# Substitutions in a nanobody designed against Amoebiasin-1

## The starting interface

The starting design was a nanobody (VHH) modelled against Amoebiasin-1 from *Entamoeba histolytica*. All structures and effects came from computational prediction, and none was measured in the laboratory.

Target sequence: MSLTEDNNNTTITIAKGENKEIILHGNPTTGYSWVVDSCEGLSNTVEYVADQHAPGICGCGGKYHIKITGTQTGEGKIVLVYRRPWAPNANDRTFTLKVNVQ

Starting nanobody: ELQLVESGGGLVQAGGSLTVSCAASGFVSSIQQIGWSRQAPGKERELVAMINRFGYTFYADTVEGRFTISRDNAKNTLYLQMNSLKPEDTAMYYCVASARVRVGLTTTNKVYWGQGTQVTVSG

Modelled complex:
């Protein structure tokens, strides 16, 4: 079961070694990317998959797949920010998830 | 640490071309995005061009169609080919990268800047 933007600022519980996937919409052709701002108690990977669309259409965006794994029992947290890294803005979109790892 | 060293700046006449380079060293495998920012006298730094680790590029509207960003991963070198240069392109050009680093018990994203290379377009 994947998490989405609707799970922003929530808390979940997973077993140690359990995987969860976060799927966030973005368009890297705009210079913006979802990046991990901080991550504690969890491992993570980030991949991007462009959305499928009609032939000849490009630049339409896609989905960032952030896979997290509980590595340390206790309270974990991941914060993702949708930004241009050398031009941060206080209004940049964020995604925060607290993860209780059992 | 990641280090970024620019070269190739100089004086060029309007309408001319110039390539600037950025040599990256250190933990280059952690780079998430790398690109070029510029600062003209009396102005704020602006993002000029960027390439992320997935291969997607971005160009500022003011340079699109004239500038091309590329990189040679074997040499850990980033290039900016600048064509049809205008006096308005006169600026200090900085190589800039974001990379994942471990700070204490957390993983975070840190931004690294080069010292810059001056590009001056006359005429």
């Amino acid at each position: 079961m994947s998490l989405t933007e609707d799970n922003n600022n929530t808390t979940i519980t997973i077993a140690k070694g359990e995987n969860k996937e976060i799927i966030l919409h973005g368009n890297p052709t705009t210079g913006y990317s979802w990046v991990v701002d901080s991550c504690e108690g969890l491992s993570n990977t980030v991949e991007y998959v462009a959305d499928q669309h009609a032939p000849g259409i490009c630049g339409c965006g896609g989905k960032y797949h952030i896979k997290i794994t509980g590595t340390q029992t206790g309270e974990g947290k991941i914060v993702l920010v949708y930004r241009r890294p050398w031009a941060p803005n206080a209004n940049d979109r964020t995604f925060t998830l607290k993860v209780n790892v059992q | 640490e990641l280090q970024l060293v620019e070269s190739g700046g100089g004086l060029v006449q309007a309408g001319g071309s110039l390539t600037v380079s950025c040599a990256a060293s250190g933990f280059v495998s952690s780079i998430q995005q790398i690109g070029w920012s510029r600062q003209a006298p009396g102005k704020e730094r602006e993002l000029v061009a960027m390439i992320n680790r997935f291969g997607y590029t971005f160009y500022a509207d003011t340079v699109e169609g004239r500038f091309t960003i590329s990189r040679d991963n074997a040499k850990n070198t980033l290039y900016l080919q600048m064509n049809s240069l205008k006096p308005e392109d006169t600026a200090m050009y900085y190589c800039v990268a974001s990379a994942r680093v471990r700070v204490g018990l957390t993983t975070t994203n840190k931004v690294y800047w080069g010292q810059g290379t001056q590009v001056t377009v006359s005429g």

Residues are numbered sequentially along each chain, not by an antibody scheme. The binder's Gln33, Leu47, Met50, Val96 and Trp113 surrounded target Trp86. Its second binding loop, CDR2, laid Phe54 against the target strand at Val46 to Tyr48, and Tyr56 and Phe58 along Pro28 to Gly31. CDR3 ran beside target Asp37 to Glu40. Each mutant was made from, and compared with, the best design so far.

## The Trp86 loop and neighboring strands

G35W+F54I+V96M changed two binder residues near target Trp86: Gly35, which grazed it, and Val96, which rested against it. Phe54 had covered target Val46, Glu47 and Tyr48. The combination was predicted to be harmful. No reliable pose emerged, though crowding around Trp86 or loss of the aromatic ring could have been responsible.

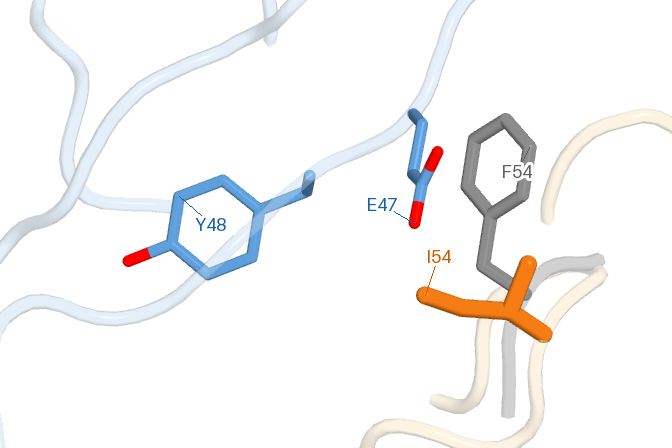
F54I near target Glu47 and Tyr48, with the old binder overlaid on the new pose (old side chain gray, new orange, target residues blue). Only one of the repeated predictions is pictured each time, with dashes for its possible hydrogen bonds; a bond that most other predictions lack is treated as absent in the text.

In S30G+S98T+L105G, Ser30 had lacked a steady partner, Ser98 had lain against target Pro85, and Leu105 had brushed Cys39 and Glu40. Predicted affinity decreased. The binder's placement was uncertain, perhaps because two new glycines loosened its loops.

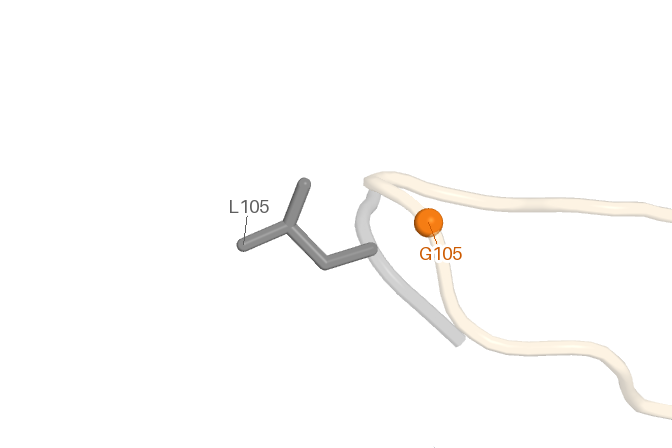
L105G, with no target residue close enough to be drawn.

F58Y added a hydroxyl to a ring that contacted target Thr30, Gly31 and Arg84. It was computed to be unfavorable. With no dependable pose, one possible reading was that the site poorly accommodated a polar tip.

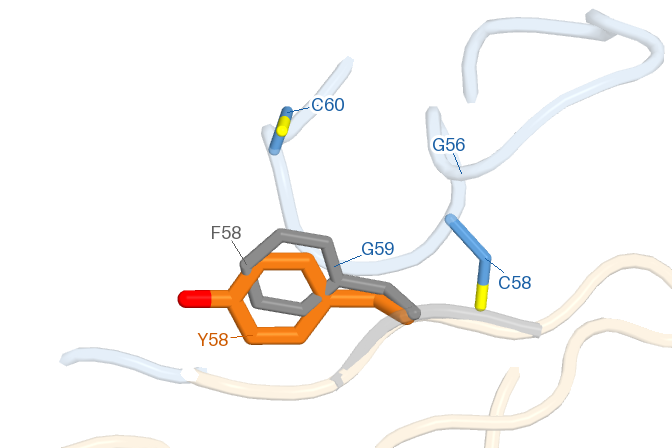
F58Y near target Gly56, Cys58, Gly59 and Cys60, with the old binder overlaid on the new pose.

Q33W+M50I+F54N replaced Gln33, which hydrogen-bonded to target Ser33 and touched Pro85 and Trp86, along with Met50 on target Gly31 and Trp86 and the strand-covering Phe54. The result was a predicted loss. The complex could not be modelled with confidence, and no single substitution could be blamed.

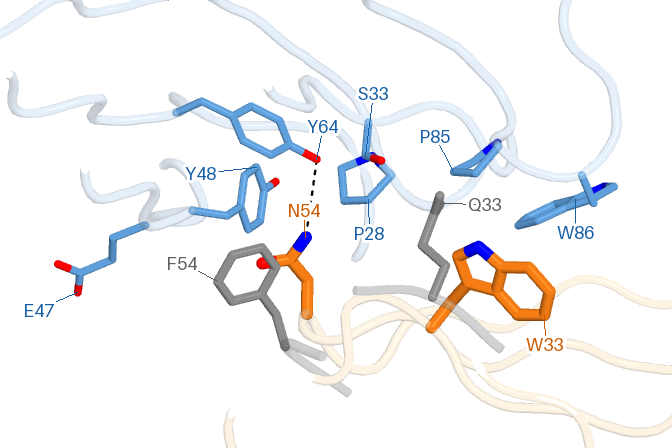
F54N and Q33W with target residues including Ser33, Tyr48, Pro85 and Trp86.

T107S removed a methyl group from a CDR3 residue whose backbone paired with that of target Cys39. The modelled interface deteriorated. The new contacts were unresolved, but serine may have supported an extended backbone less well than threonine.

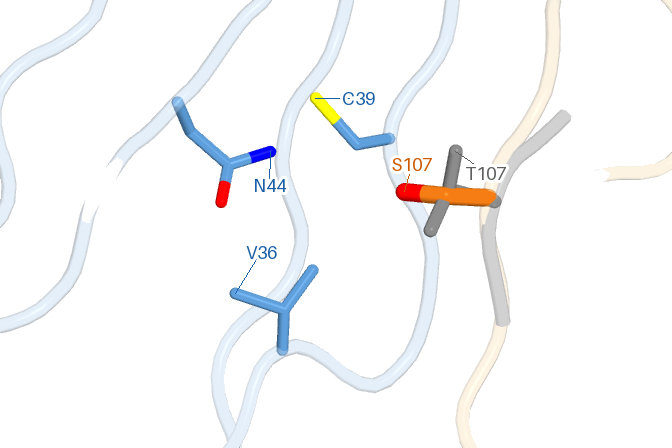
T107S beside target Val36, Cys39 and Asn44.

## The target surface from Val35 to Asn44

Q32V altered a CDR1 residue with no consistent target contact. It was predicted to be helpful and was carried forward. Val32 only grazed target Val35, while binder Arg100 gained a hydrogen bond to the backbone of target Asn44. Such light direct contact suggested an indirect effect, possibly on loop position.

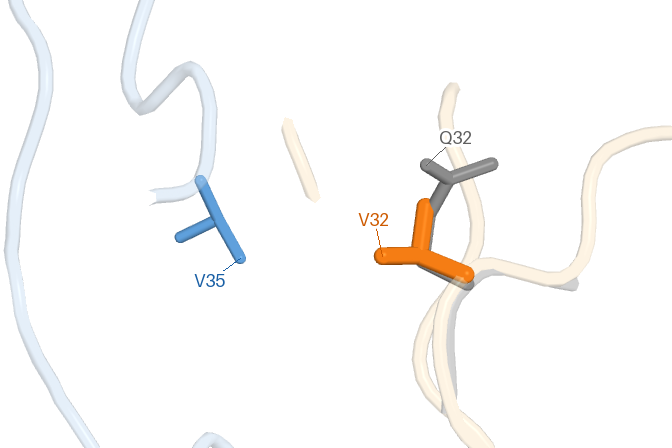
Q32V beside target Val35.

R53S+R100Q+T107Q removed two arginines: Arg53 had bonded to the target's Val46 backbone and formed a salt bridge with Glu47, and Arg100 had bonded to Asn44. Thr107 had paired with target Cys39. Predicted affinity increased, and all three substitutions were kept.

Gln107 preserved the backbone pairing, packed against Cys39 and took over hydrogen bonding to Asn44. Gln100 reached the target's Val36 backbone, while Ser53 had no stable partner. Binder Asn109 now paired with the backbone of target Asp37, replacing a bond from Thr108. CDR3 probably fitted the strand better, although the individual contributions were not separated.

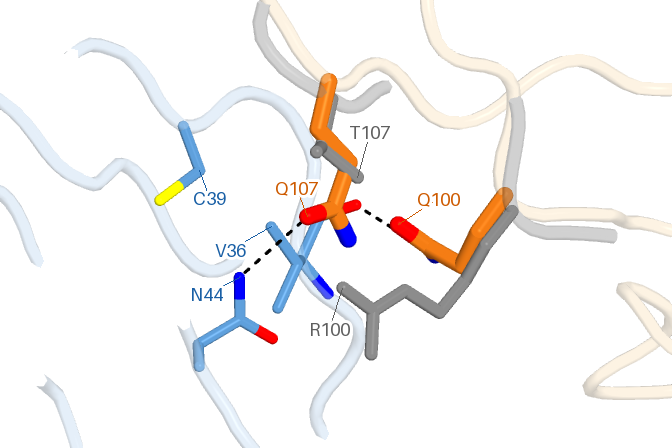
T107Q and R100Q with target Val36, Cys39 and Asn44.

T57I+L105R changed two marginal contacts, Thr57 near target Thr29 and Leu105 near target Cys39 to Gly41 and Gln72. The modelled interface improved, making this the best design so far. Arg105 paired its backbone with target Gly41 and hydrogen-bonded to Gln72 and the Glu75 backbone. Ile57 still only brushed Thr29, so the long, hydrogen-donating arginine seemed the likelier contributor.

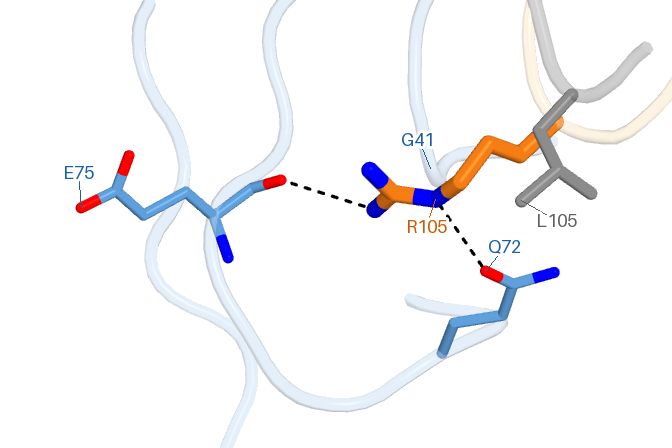
L105R with target Gly41, Gln72 and Glu75.

## The CDR1 and CDR2 face

Q33K+F54Y put a charge where Gln33 met target Ser33 and Pro85, and a hydroxyl where Phe54 met Val46, Glu47, Tyr48 and Tyr64. A large predicted loss followed. No trustworthy pose remained to explain it, although burying either group without a partner could have been costly.

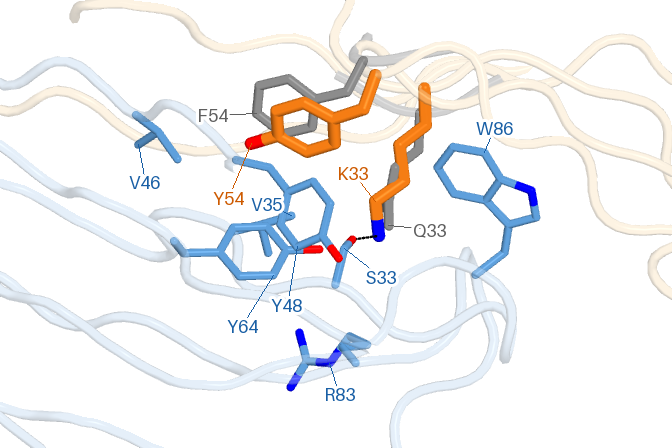
F54Y and Q33K with target residues including Ser33, Val46, Tyr48 and Tyr64.

V32F+I57T enlarged the residue grazing target Val35 and restored threonine beside target Thr29. The pair was computed to be unfavorable. Phe32 packed against Val35, but binder Leu47 and Met50 lost contact with target Arg84 and Pro85, respectively. The larger ring may have shifted the binder, though the reversion could also have mattered.

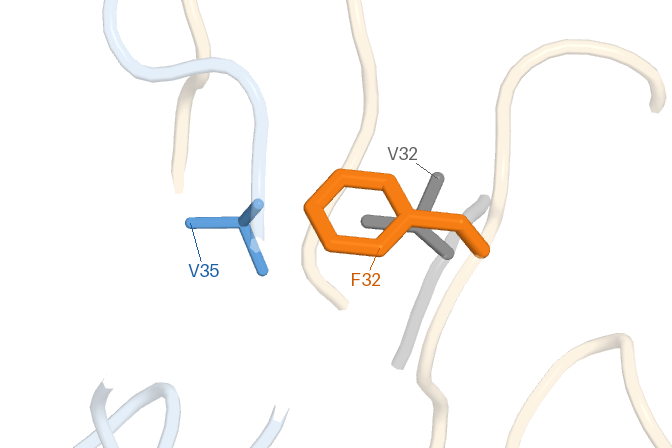
V32F beside target Val35.

## The CDR3 strand and the region around Arg83

R105H+Q107H replaced the binder residues that bonded to target Gly41, Gln72 and Glu75, and to Cys39 and Asn44. Predicted affinity decreased sharply. Both backbone pairings survived, but His105 merely rested on Gln72, and His107 made no bond to Asn44. Binder Gln100 switched its hydrogen bond from Val36 to Asn44. Histidine probably lacked the reach and flexibility of the side chains it replaced.

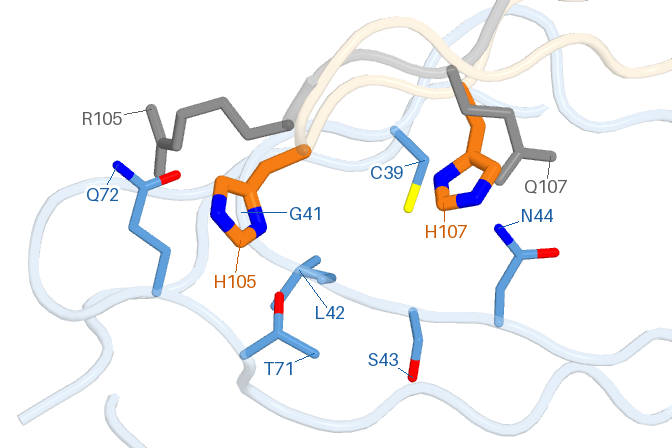
R105H and Q107H with target residues including Cys39, Gly41, Asn44 and Gln72.

N52Y+V111Y introduced rings where Asn52 had lightly touched target Pro28 and Ser33, and Val111 had skimmed Trp86. The mutant was predicted to be harmless but offered no clear gain and was not kept. Tyr52 bonded to the target's Gly31 backbone and contacted Ser33, while Tyr111 bonded to Arg83 and lay against it and Trp86. Binder Leu47 lost target Arg84 and Trp86, and Met50 lost Gly31, so the changes may have cancelled.

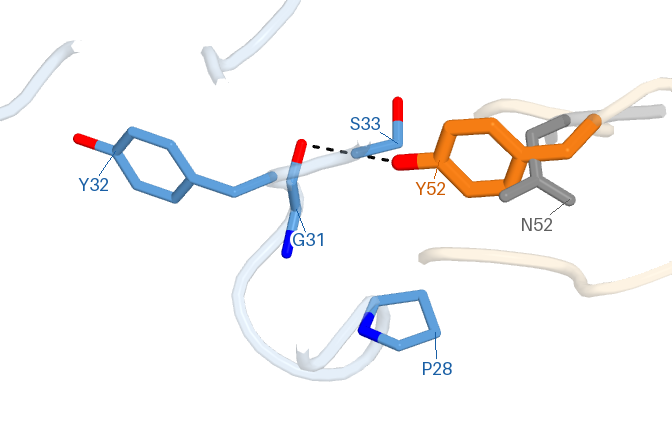
N52Y with target Pro28, Gly31, Tyr32 and Ser33.

Q107I placed a branched hydrocarbon where glutamine had engaged target Cys39 and Asn44. This single substitution was predicted to be very harmful. The backbone pairing persisted, but the Cys39 packing and Asn44 bond disappeared, and binder Gln100 again left Val36 for Asn44. The Gln107 amide thus appeared both to satisfy Asn44 and to leave Gln100 free for Val36.

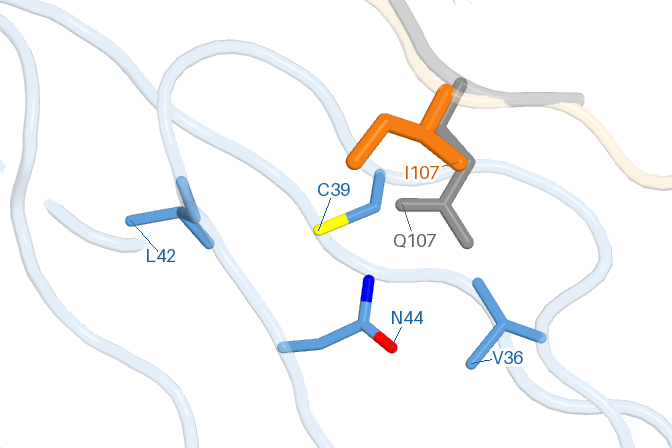
Q107I with target Val36, Cys39, Leu42 and Asn44.

Y56F+S98D+R105G changed Tyr56 on target Pro28, Thr29 and Tyr48, Ser98 at the edge of Trp86, and Arg105 at Gly41, Gln72 and Glu75. The modelled interface deteriorated. Phe56 retained the same packing and Asp98 formed a salt bridge with target Arg83, but Gly105 made no lasting contact. Losing the arginine's bonds likely outweighed the new charge pair.

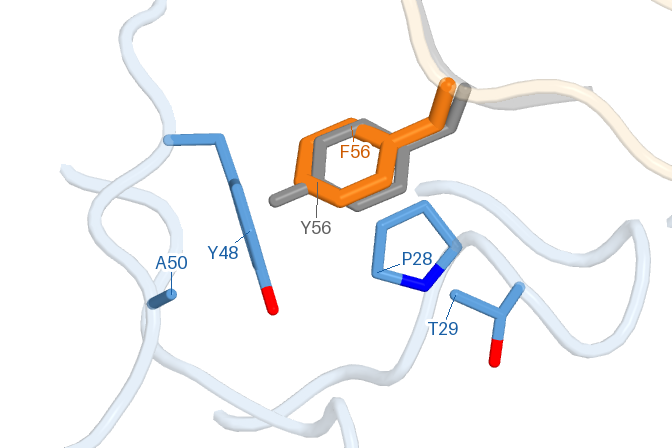
Y56F with target Pro28, Thr29, Tyr48 and Ala50.

## The target backbone at Val36 and Asp37

In N52L+Q100E, Asn52 had sat loosely by target Pro28 and Ser33, and Gln100 had bonded to the Val36 backbone. The outcome was a predicted loss. Leu52 packed against target Pro28, Gly31 and Pro85, but Glu100 disengaged. Unlike glutamine, a charged glutamate side chain cannot donate a hydrogen bond, and nearby target Asp37 may have repelled it.

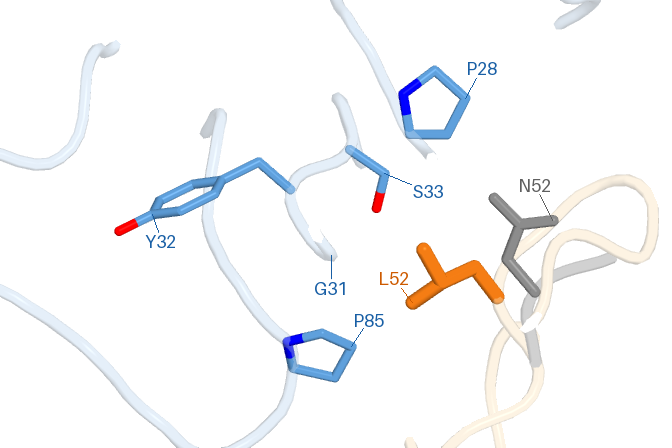
N52L with target Pro28, Gly31, Tyr32, Ser33 and Pro85.

I34V+Q100A+N109I altered Ile34, which grazed target Trp86, Gln100 at Val36, and Asn109, which paired with Asp37. It was computed to be strongly unfavorable. Val34 still grazed Trp86, and Ile109 kept the pairing while adding contact with target Val35. Ala100 had no steady partner, however, and binder Met50, Tyr56 and Phe58 each lost some packing. The missing Val36 bond and looser CDR2 were both plausible causes.

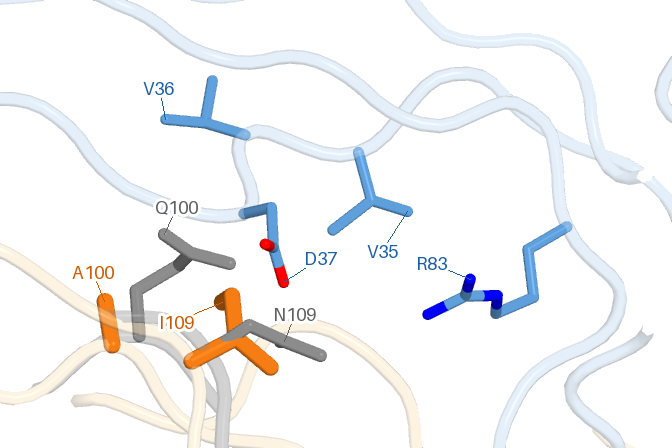
N109I and Q100A with target Val35, Val36, Asp37 and Arg83.

Q100R+T108G restored arginine at the position bonded to target Val36 and removed a side chain that skimmed Asp37 and Ser38. Predicted affinity decreased greatly. Arg100 found no stable contact, binder Arg105 lost its pairing with target Gly41, and binder Gln33 lost its bond to Ser33. Gln107 may have occupied the arginine's former place at Asn44, and glycine may have slackened the strand.

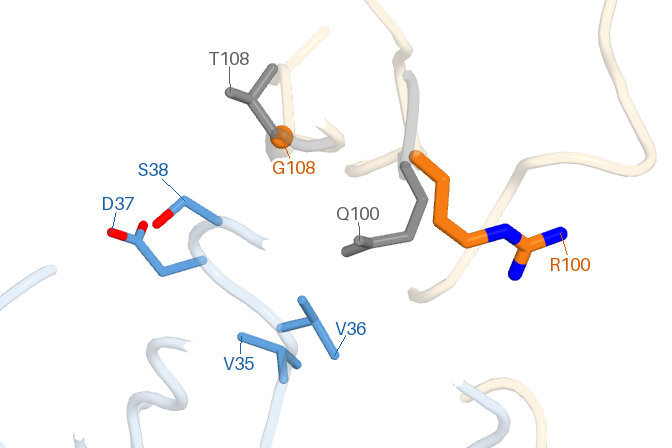
T108G and Q100R with target Val35, Val36, Asp37 and Ser38.

## The interface as a whole

The best design overall carried Q32V+R53S+T57I+R100Q+L105R+T107Q. It represented a large predicted gain over the start, and its interface was modelled with confidence.

Final nanobody: ELQLVESGGGLVQAGGSLTVSCAASGFVSSIVQIGWSRQAPGKERELVAMINSFGYIFYADTVEGRFTISRDNAKNTLYLQMNSLKPEDTAMYYCVASAQVRVGRTQTNKVYWGQGTQVTVSG

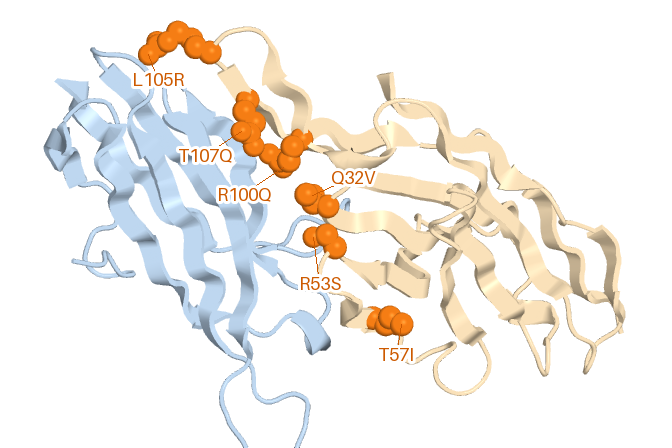
The final complex, with the target pale blue, the binder pale orange and side chains that differ from the start as orange spheres.

The predictions favored a CDR3 whose backbone paired with target Gly41, Cys39 and Asp37 through positions 105, 107 and 109. They also favored long polar side chains: Arg105 for target Gln72 and Glu75, Gln100 for the Val36 backbone, and Gln107 for Asn44. Of these, only Gln107 was tested by a lone substitution.

Elsewhere, the preferred binder had a small hydrophobic residue at 32, Gln33 bonded to target Ser33, and aromatic rings at 54, 56 and 58. Its Leu47, Met50, Val96 and Trp113 gave target Trp86 a nonpolar surround. The predictions argued against serine or isoleucine at 107 and tyrosine at 58. With less certainty, because the substitutions came in combinations, they disfavored new glycines in CDR3, histidines at 105 and 107, a charged or very short residue at 100, and replacement of Gln33 or Phe54.